Substitutions in an antibody Fv directed at a Microbacterium integrase

Target, a site-specific integrase from Microbacterium: MQLDRALDTYLRHVTIERGLSAHTVAAYRRDLGPYRQWLTGRGIDDSTQVTPALVTEFIAERAASDPPPAATSLARLQSSVRGCTGSSSSKASTPSTRRRT

Starting Fv, with heavy (HC) and light (LC) chains each numbered sequentially: VH: QVQLVQSGAEMKKPGSSVKVSCKASGGTSTSQRMDWVRQAPGQGLEWMGGIVPLLEITKYAEKFQGRLTITADRATNTAYMELSSLRFEDTAIYYCARAYFRGGYITGLKYWGQGTLVTVSS VL: DIVMTQSPLSLPVTPGEPASISCRSNQSYGFFDGIDYLNWYLQRPGQSPQVLIYFVSKRYPGVPDRFSGSGSGTDFTLKISRVEAEDVGVYYCMQRHLSRLTFGPGTKVDIK

This is the structural model for those sequences.
Amino acid sequence: MQLDRALDTYLRHVTIERGLSAHTVAAYRRDLGPYRQWLTGRGIDDSTQVTPALVTEFIAERAASDPPPAATSLARLQSSVRGCTGSSSSKASTPSTRRRT
Amino acid sequence: QVQLVQSGAEMKKPGSSVKVSCKASGGTSTSQRMDWVRQAPGQGLEWMGGIVPLLEITKYAEKFQGRLTITADRATNTAYMELSSLRFEDTAIYYCARAYFRGGYITGLKYWGQGTLVTVSS
Amino acid sequence: DIVMTQSPLSLPVTPGEPASISCRSNQSYGFFDGIDYLNWYLQRPGQSPQVLIYFVSKRYPGVPDRFSGSGSGTDFTLKISRVEAEDVGVYYCMQRHLSRLTFGPGTKVDIK
């Protein structure tokens, strides 16, 4: 799936299940902005190209940024990125799908 | 600081191929993408494609799909483009350029090579 | 495919006066984070291009504050509040969609 569509699908899914306001959804979208930017800058335009190693590298890079994010912001980002990657990924074709997540 | 040095000018005949090199030095990360942009005489800039050497991911503008091959040698910090089935309209200066990340964001093509003139004539 | 246009294609200017360059795309990109990935570049005569503006309006370090960018969606503008002799060259807008780049045709700015 095209990356932007996959991210939108994830946010829409979470929004419906948790009844989030448009203002809150916009904030989550902006929190995922650096993740999307980091991926597309590396030529990753399709969600099936995302690997666990890439996610780990992104999180490590964000944690080491200057200024570093607040611990609660980083934890939220980490949960969002891993959740988003899990719901959008079928790269292994093992029903990652079934990413048990 | 960061430098991109390209191979020298080339004279080519229609139907042949050209391979242009771009060597990076001065603290350039091998994980960052390298793009190729050409400029025909008196014309604008045209993005051709790019590579992320560490991930071995390539992207090609649709116009060049099938004729353009972009490769990299991480040991020498050198990227290459090869354009096949050359035509008169492929006469151009070919630039390599490198995007720069700030805070997880691409801010544009910050570093540019000096350009390589490729002339296609019979 | 994205098609970018610029207006005017040629812009003769008098030093000290303002200049304005328009850039348009044939479609508004759906951008996930609400950020328009539009750059402006200057190519001075005989030189490689250099980046001036990113994210529509953010000046790259070292770019004079007489340069400002604005716009959204499909319409973008670069303004030079007071043109100087060193501003001569060709100005290109460039839009990024995911990992792909598209340049506008360029606007040649020249002193009259």

All structures and outcomes here are computed, so a predicted interface, rather than an experiment, decides how each variant fares.

1. LC Ser99 to Thr ranks far worse than the starting design, which remains the reference. In CDR-L3, the serine rests against target Gly43 and hydrogen bonds to target Asp45 through both backbone and side chain. Threonine keeps a hydroxyl, yet the model cannot place the variant reliably, which suggests that the added methyl group fits poorly here.

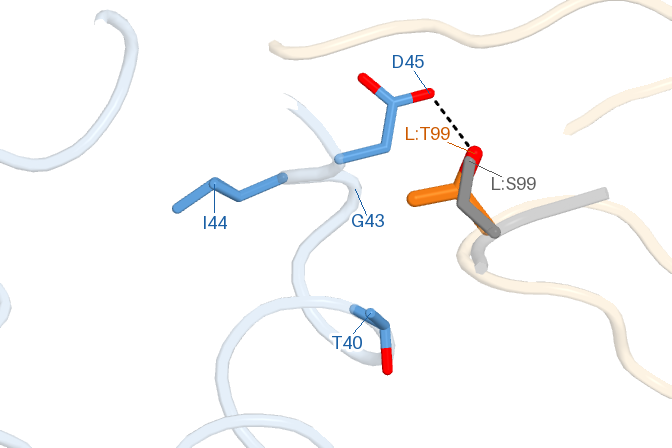
LC Ser99 to Thr, with the old side chain gray, the new one orange, and target Thr40, Gly43, Ile44 and Asp45 blue. Here and below, any dashes link polar atoms that lie close in one sampled model; the description keeps to bonds found in a majority of the models.

2. HC Arg33 to Met is predicted to improve binding. The CDR-H1 arginine only grazes target Thr40 and Gly41, whereas methionine makes a main-chain hydrogen bond with the Gly41 backbone. HC Ser31 also gains a hydrogen bond to target Arg42, although LC Arg96 loses its bond to target Thr40. Removing a positive charge near Arg42 may let the loop settle closer. This variant becomes the reference.

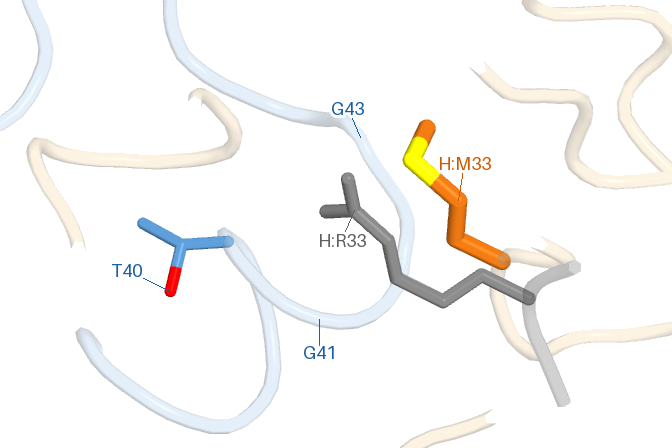
HC Arg33 to Met beside target Thr40, Gly41 and Gly43.

3. HC Leu55 to Pro scores about level with the reference and is not kept. This CDR-H2 leucine now merely brushes target Arg42, Ile44 and Leu54, and proline makes no lasting contact. The position appears to contribute little.

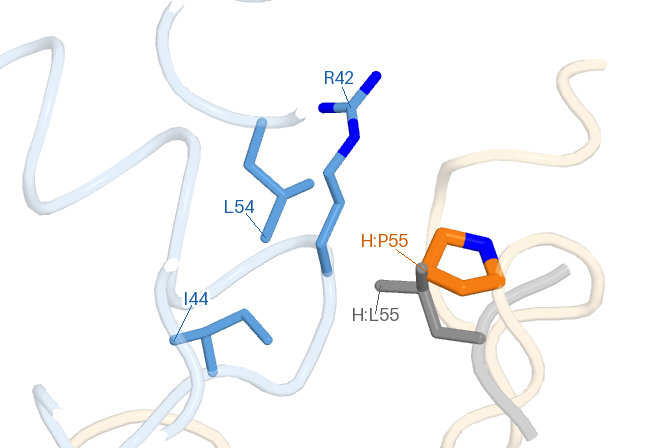
HC Leu55 to Pro with target Arg42, Ile44 and Leu54.

4. LC Phe55 to Ser comes out behind in the prediction and is dropped. The CDR-L2 ring has only a marginal contact with target Gln37, and serine has no consistent one. So small a difference does not explain the result, though the ring might support neighboring binder loops.

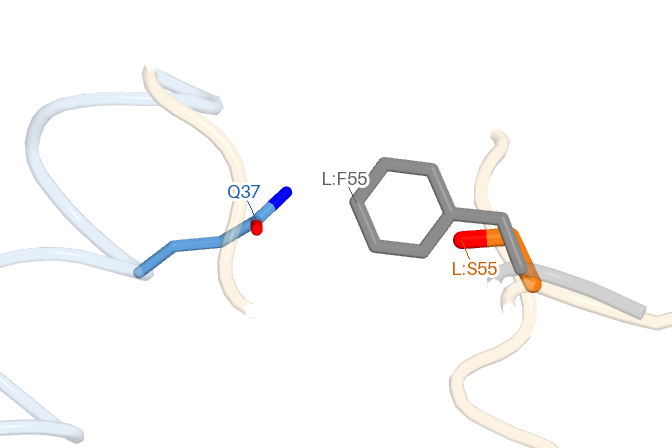
LC Phe55 to Ser with target Gln37.

5. Together, HC Leu55 to Met, HC Gly104 to Asp and LC Tyr37 to His score far below the reference, and none is retained. The LC tyrosine packs against and hydrogen bonds to target Gln37, while both HC residues make only glancing contacts. The variant has no dependable binding geometry. The shorter histidine may miss Gln37, or aspartate may be poorly suited to target Pro34 and Trp38, but these effects cannot be separated.

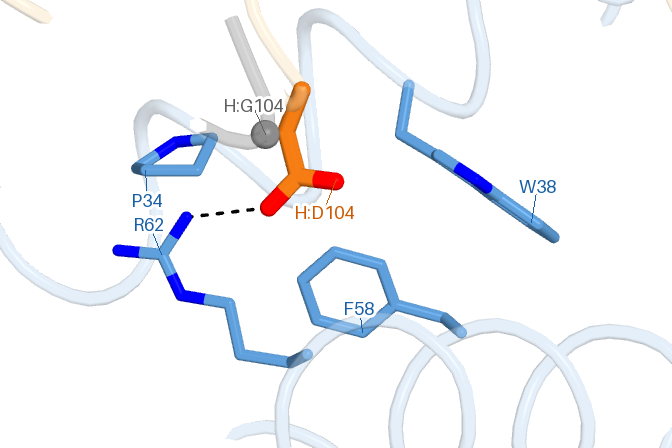
HC Gly104 to Asp with target Pro34, Trp38, Phe58 and Arg62.

6. HC Ser31 to Thr leaves the ranking essentially unchanged, so serine stays. Threonine preserves the side-chain hydrogen bond to target Arg42, although the backbone bond disappears, as does the packing of HC Ile106 against target Gln37. The shared hydroxyl may explain the tolerance.

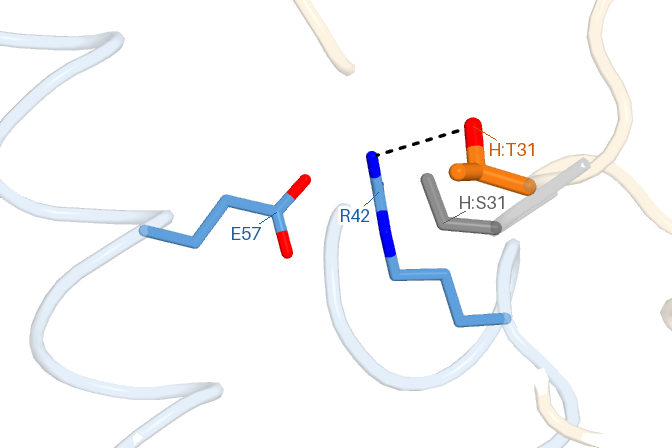
HC Ser31 to Thr near target Arg42 and Glu57.

7. With HC Lys59 to Thr, the Fv is far less likely to bind, by the model. The CDR-H2 lysine lies against target Gly43, hydrogen bonds to its backbone and forms a salt bridge with target Asp45. No reliable complex emerges with threonine, which is uncharged and probably too short to reach these partners. Lysine is retained.

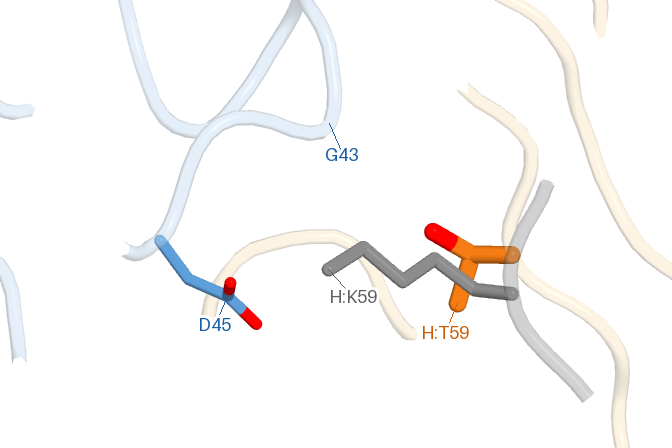
HC Lys59 to Thr with target Gly43 and Asp45.

8. HC Tyr105 to Arg is predicted to impair binding severely and is discarded. The CDR-H3 tyrosine covers target Pro34 and Gln37, while the variant's placement is uncertain. Aromatic rings pack well against proline, and a flexible, charged side chain is probably a poor replacement for that flat surface.

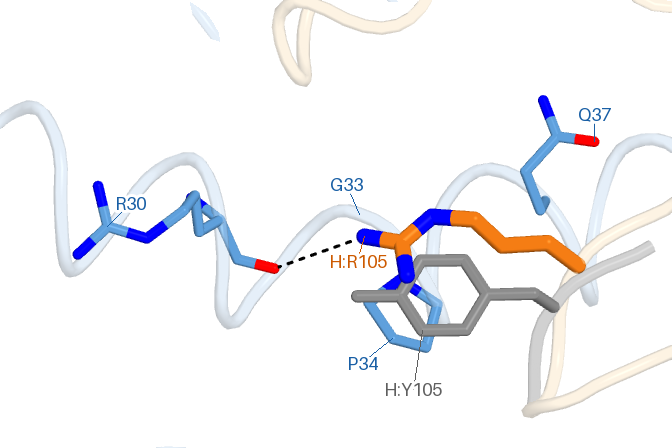
HC Tyr105 to Arg with target Arg30, Gly33, Pro34 and Gln37.

9. The combination of HC Ser31 to Tyr, HC Gly103 to Ala and LC Ser99 to Tyr ranks far worse, and the reference stands. HC Ser31 and LC Ser99 hydrogen bond to target Arg42 and Asp45, respectively, while the glycine skims target Arg62. Every replacement adds bulk, and the model finds no convincing arrangement. Crowding at LC position 99 would agree with variant 1, but the other substitutions may also contribute.

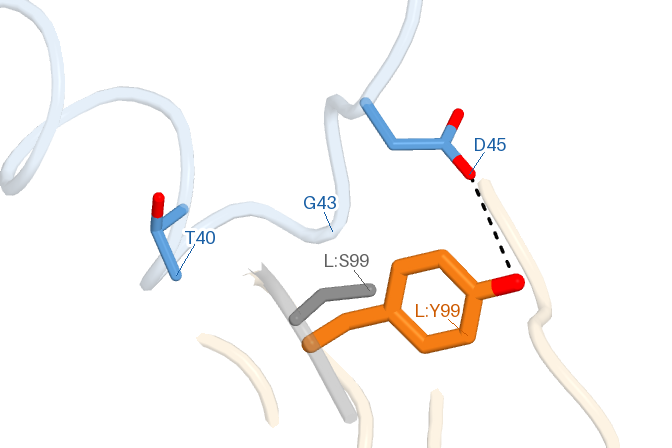
LC Ser99 to Tyr with target Thr40, Gly43 and Asp45.

10. HC Gly104 to Phe comes out ahead in the prediction. Lacking a side chain, this CDR-H3 glycine scarcely reaches the target. Phenylalanine packs against target Pro34, Trp38, Phe58, Glu61 and Arg62, apparently filling a vacant hydrophobic patch with a charged rim. LC Asp33 and LC Tyr37 also gain hydrogen bonds to target Gln37 and Arg36, respectively. The reference now carries HC Met33 and HC Phe104.

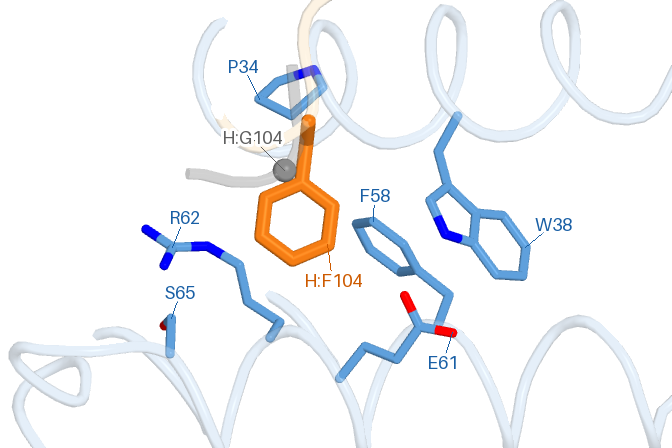
HC Gly104 to Phe among target Pro34, Trp38, Phe58, Glu61, Arg62 and Ser65.

11. A variant with LC Phe32 to Tyr, LC Arg96 to Lys and LC Ser99 to Leu scores far below the reference and is set aside. The CDR-L1 phenylalanine sits against a surface that includes target Leu7, Leu11 and Leu32, where an added hydroxyl could be costly to bury. The arginine hardly contacts target Thr40, but leucine cannot reproduce the serine's side-chain bond to target Asp45. With simultaneous changes and no trustworthy structure, the cause remains unresolved.

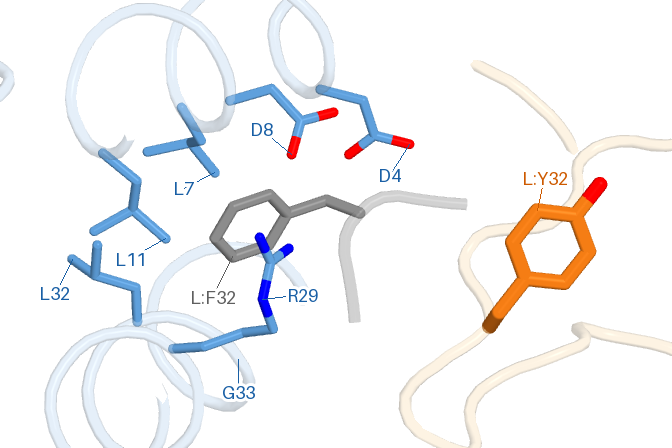
LC Phe32 to Tyr, overlaid on the earlier design's pose, with target Asp4, Leu7, Asp8, Leu11, Arg29 and Leu32.

12. HC Lys59 to Val falls far behind in the prediction and is not adopted. Valine retains only a faint contact with target Gly43, losing the hydrogen bond to its backbone and the salt bridge to target Asp45. Contacts with target Gln2, Asp4 and Gln37 are lost elsewhere. As in variant 7, the position seems to need lysine's length and charge.

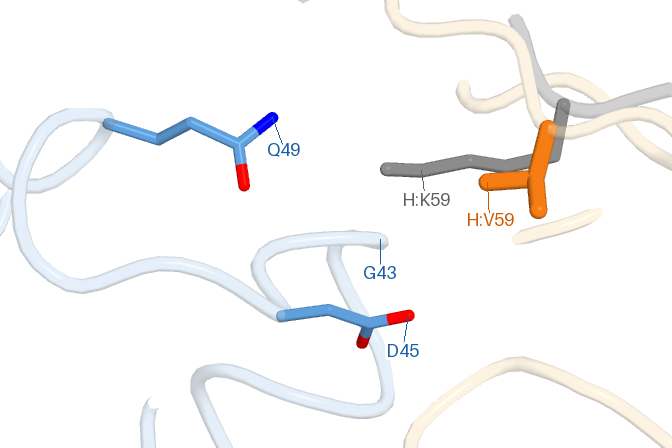
HC Lys59 to Val with target Gly43, Asp45 and Gln49.

13. LC Leu98 to Val makes binding much less likely, by the model, so leucine stays. This CDR-L3 residue packs against target Gln2, Leu3 and Asp45, whereas the variant has no well-defined placement. Valine is also hydrophobic, but it is shorter and branches nearer the backbone, so it may fail to span the same surface.

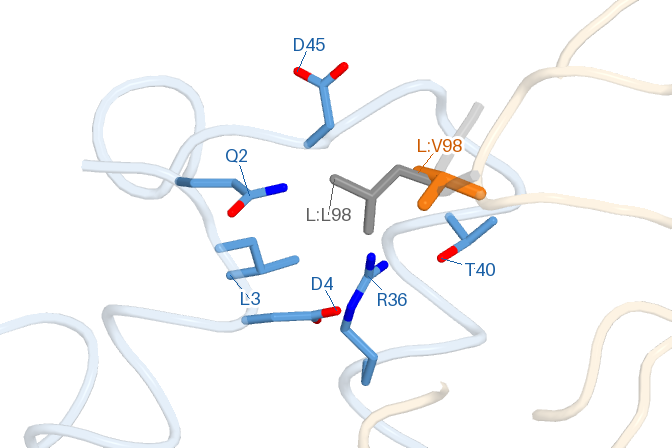
LC Leu98 to Val with target Gln2, Leu3, Asp4, Arg36, Thr40 and Asp45.

14. Combining HC Tyr105 to Ser, LC Leu98 to Arg and LC Ser99 to Arg is predicted to impair binding greatly, and none is carried forward. The variant gives up the ring on target Pro34, the leucine against target Leu3 and the hydroxyl bonded to target Asp45, and cannot be positioned with confidence. No single loss can be blamed, but adding positive charge near Asp45 apparently does not compensate.

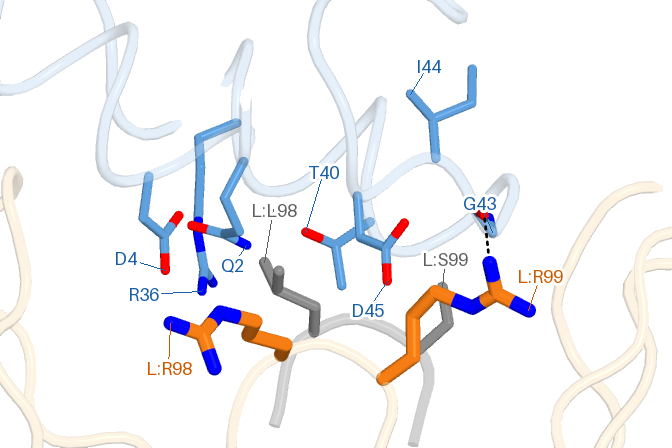
LC Leu98 to Arg and LC Ser99 to Arg with target Gln2, Asp4, Arg36, Thr40, Gly43 and Asp45.

15. HC Val52 to Leu ranks worse, leaving the reference unchanged. Both side chains pack against target Arg42. HC Met33 and LC Leu98 gain some packing, but HC Leu55, Ile57 and Ile106 lose theirs against target Arg42, Gly43 and Gln37, respectively. The larger residue may displace its CDR-H2 neighbors.

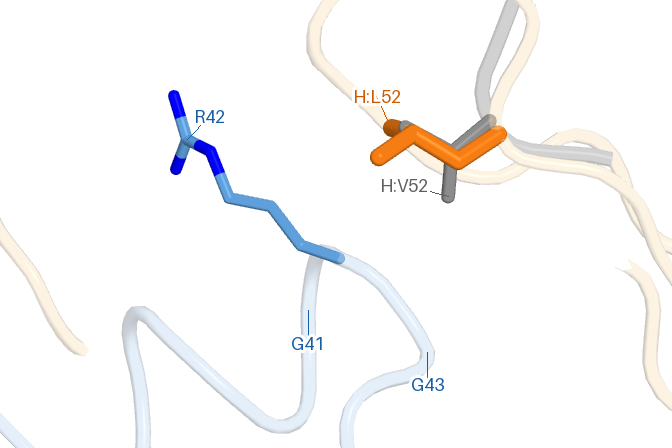
HC Val52 to Leu beside target Gly41, Arg42 and Gly43.

16. HC Ser31 to Lys, HC Gln32 to His and HC Val52 to Thr together score above the reference and are all kept. Lysine trades serine's hydrogen bond to target Arg42 for packing against it, and forms salt bridges with target Glu57 and Glu61 that may offset the arginine's like charge. Threonine, similar in size to valine, still packs against Arg42 and adds a hydrogen bond to its backbone. Histidine only grazes target Gly41 and Arg42, and HC Tyr105 loses its packing against target Pro34. The new polar contacts plausibly explain the gain, although no substitution can be credited alone.

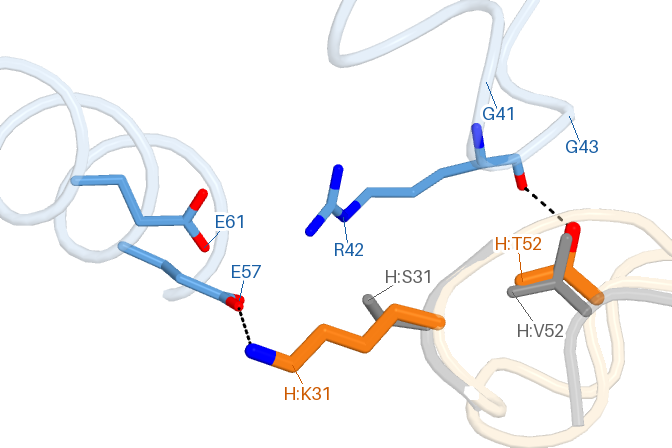
HC Ser31 to Lys and HC Val52 to Thr with target Gly41, Arg42, Gly43, Glu57 and Glu61.

Variant 16 is the best design overall and ranks far above the start in the prediction. It carries HC Lys31, His32, Met33, Thr52 and Phe104, with an unchanged LC.

Final sequence: VH: QVQLVQSGAEMKKPGSSVKVSCKASGGTSTKHMMDWVRQAPGQGLEWMGGITPLLEITKYAEKFQGRLTITADRATNTAYMELSSLRFEDTAIYYCARAYFRGFYITGLKYWGQGTLVTVSS VL: DIVMTQSPLSLPVTPGEPASISCRSNQSYGFFDGIDYLNWYLQRPGQSPQVLIYFVSKRYPGVPDRFSGSGSGTDFTLKISRVEAEDVGVYYCMQRHLSRLTFGPGTKVDIK

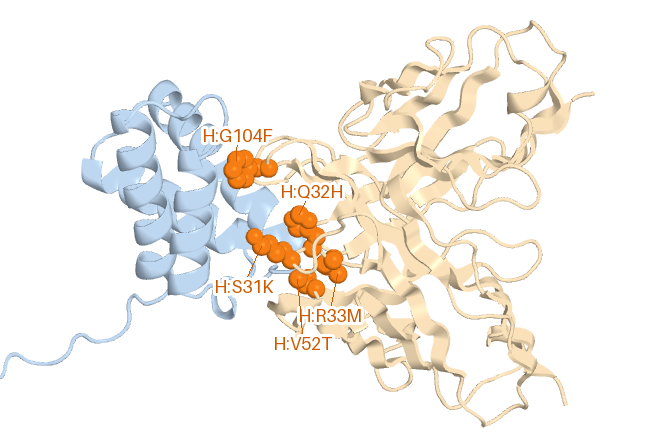
The final complex, with the target pale blue, the binder pale orange and side chains that differ from the start as orange spheres.

Against the target's helices, the predictions favor aromatic side chains: HC Phe104 by target Trp38 and Phe58, HC Tyr105 on target Gln37, and probably LC Phe32 on the leucine-rich surface. Along the target's Gly41 to Asp45 segment, they favor uncharged methionine over arginine at HC position 33, a long, positive lysine at HC 59, leucine's reach at LC 98 and a small serine at LC 99. As part of a combined change, they also favor a compact hydrogen-bonding residue at HC 52 and a lysine at HC 31 that reaches target Glu57 and Glu61.

The predictions argue against shortening HC Lys59 or LC Leu98, enlarging LC Ser99 or the residue at HC 52, and removing the rings of HC Tyr105 or LC Phe55.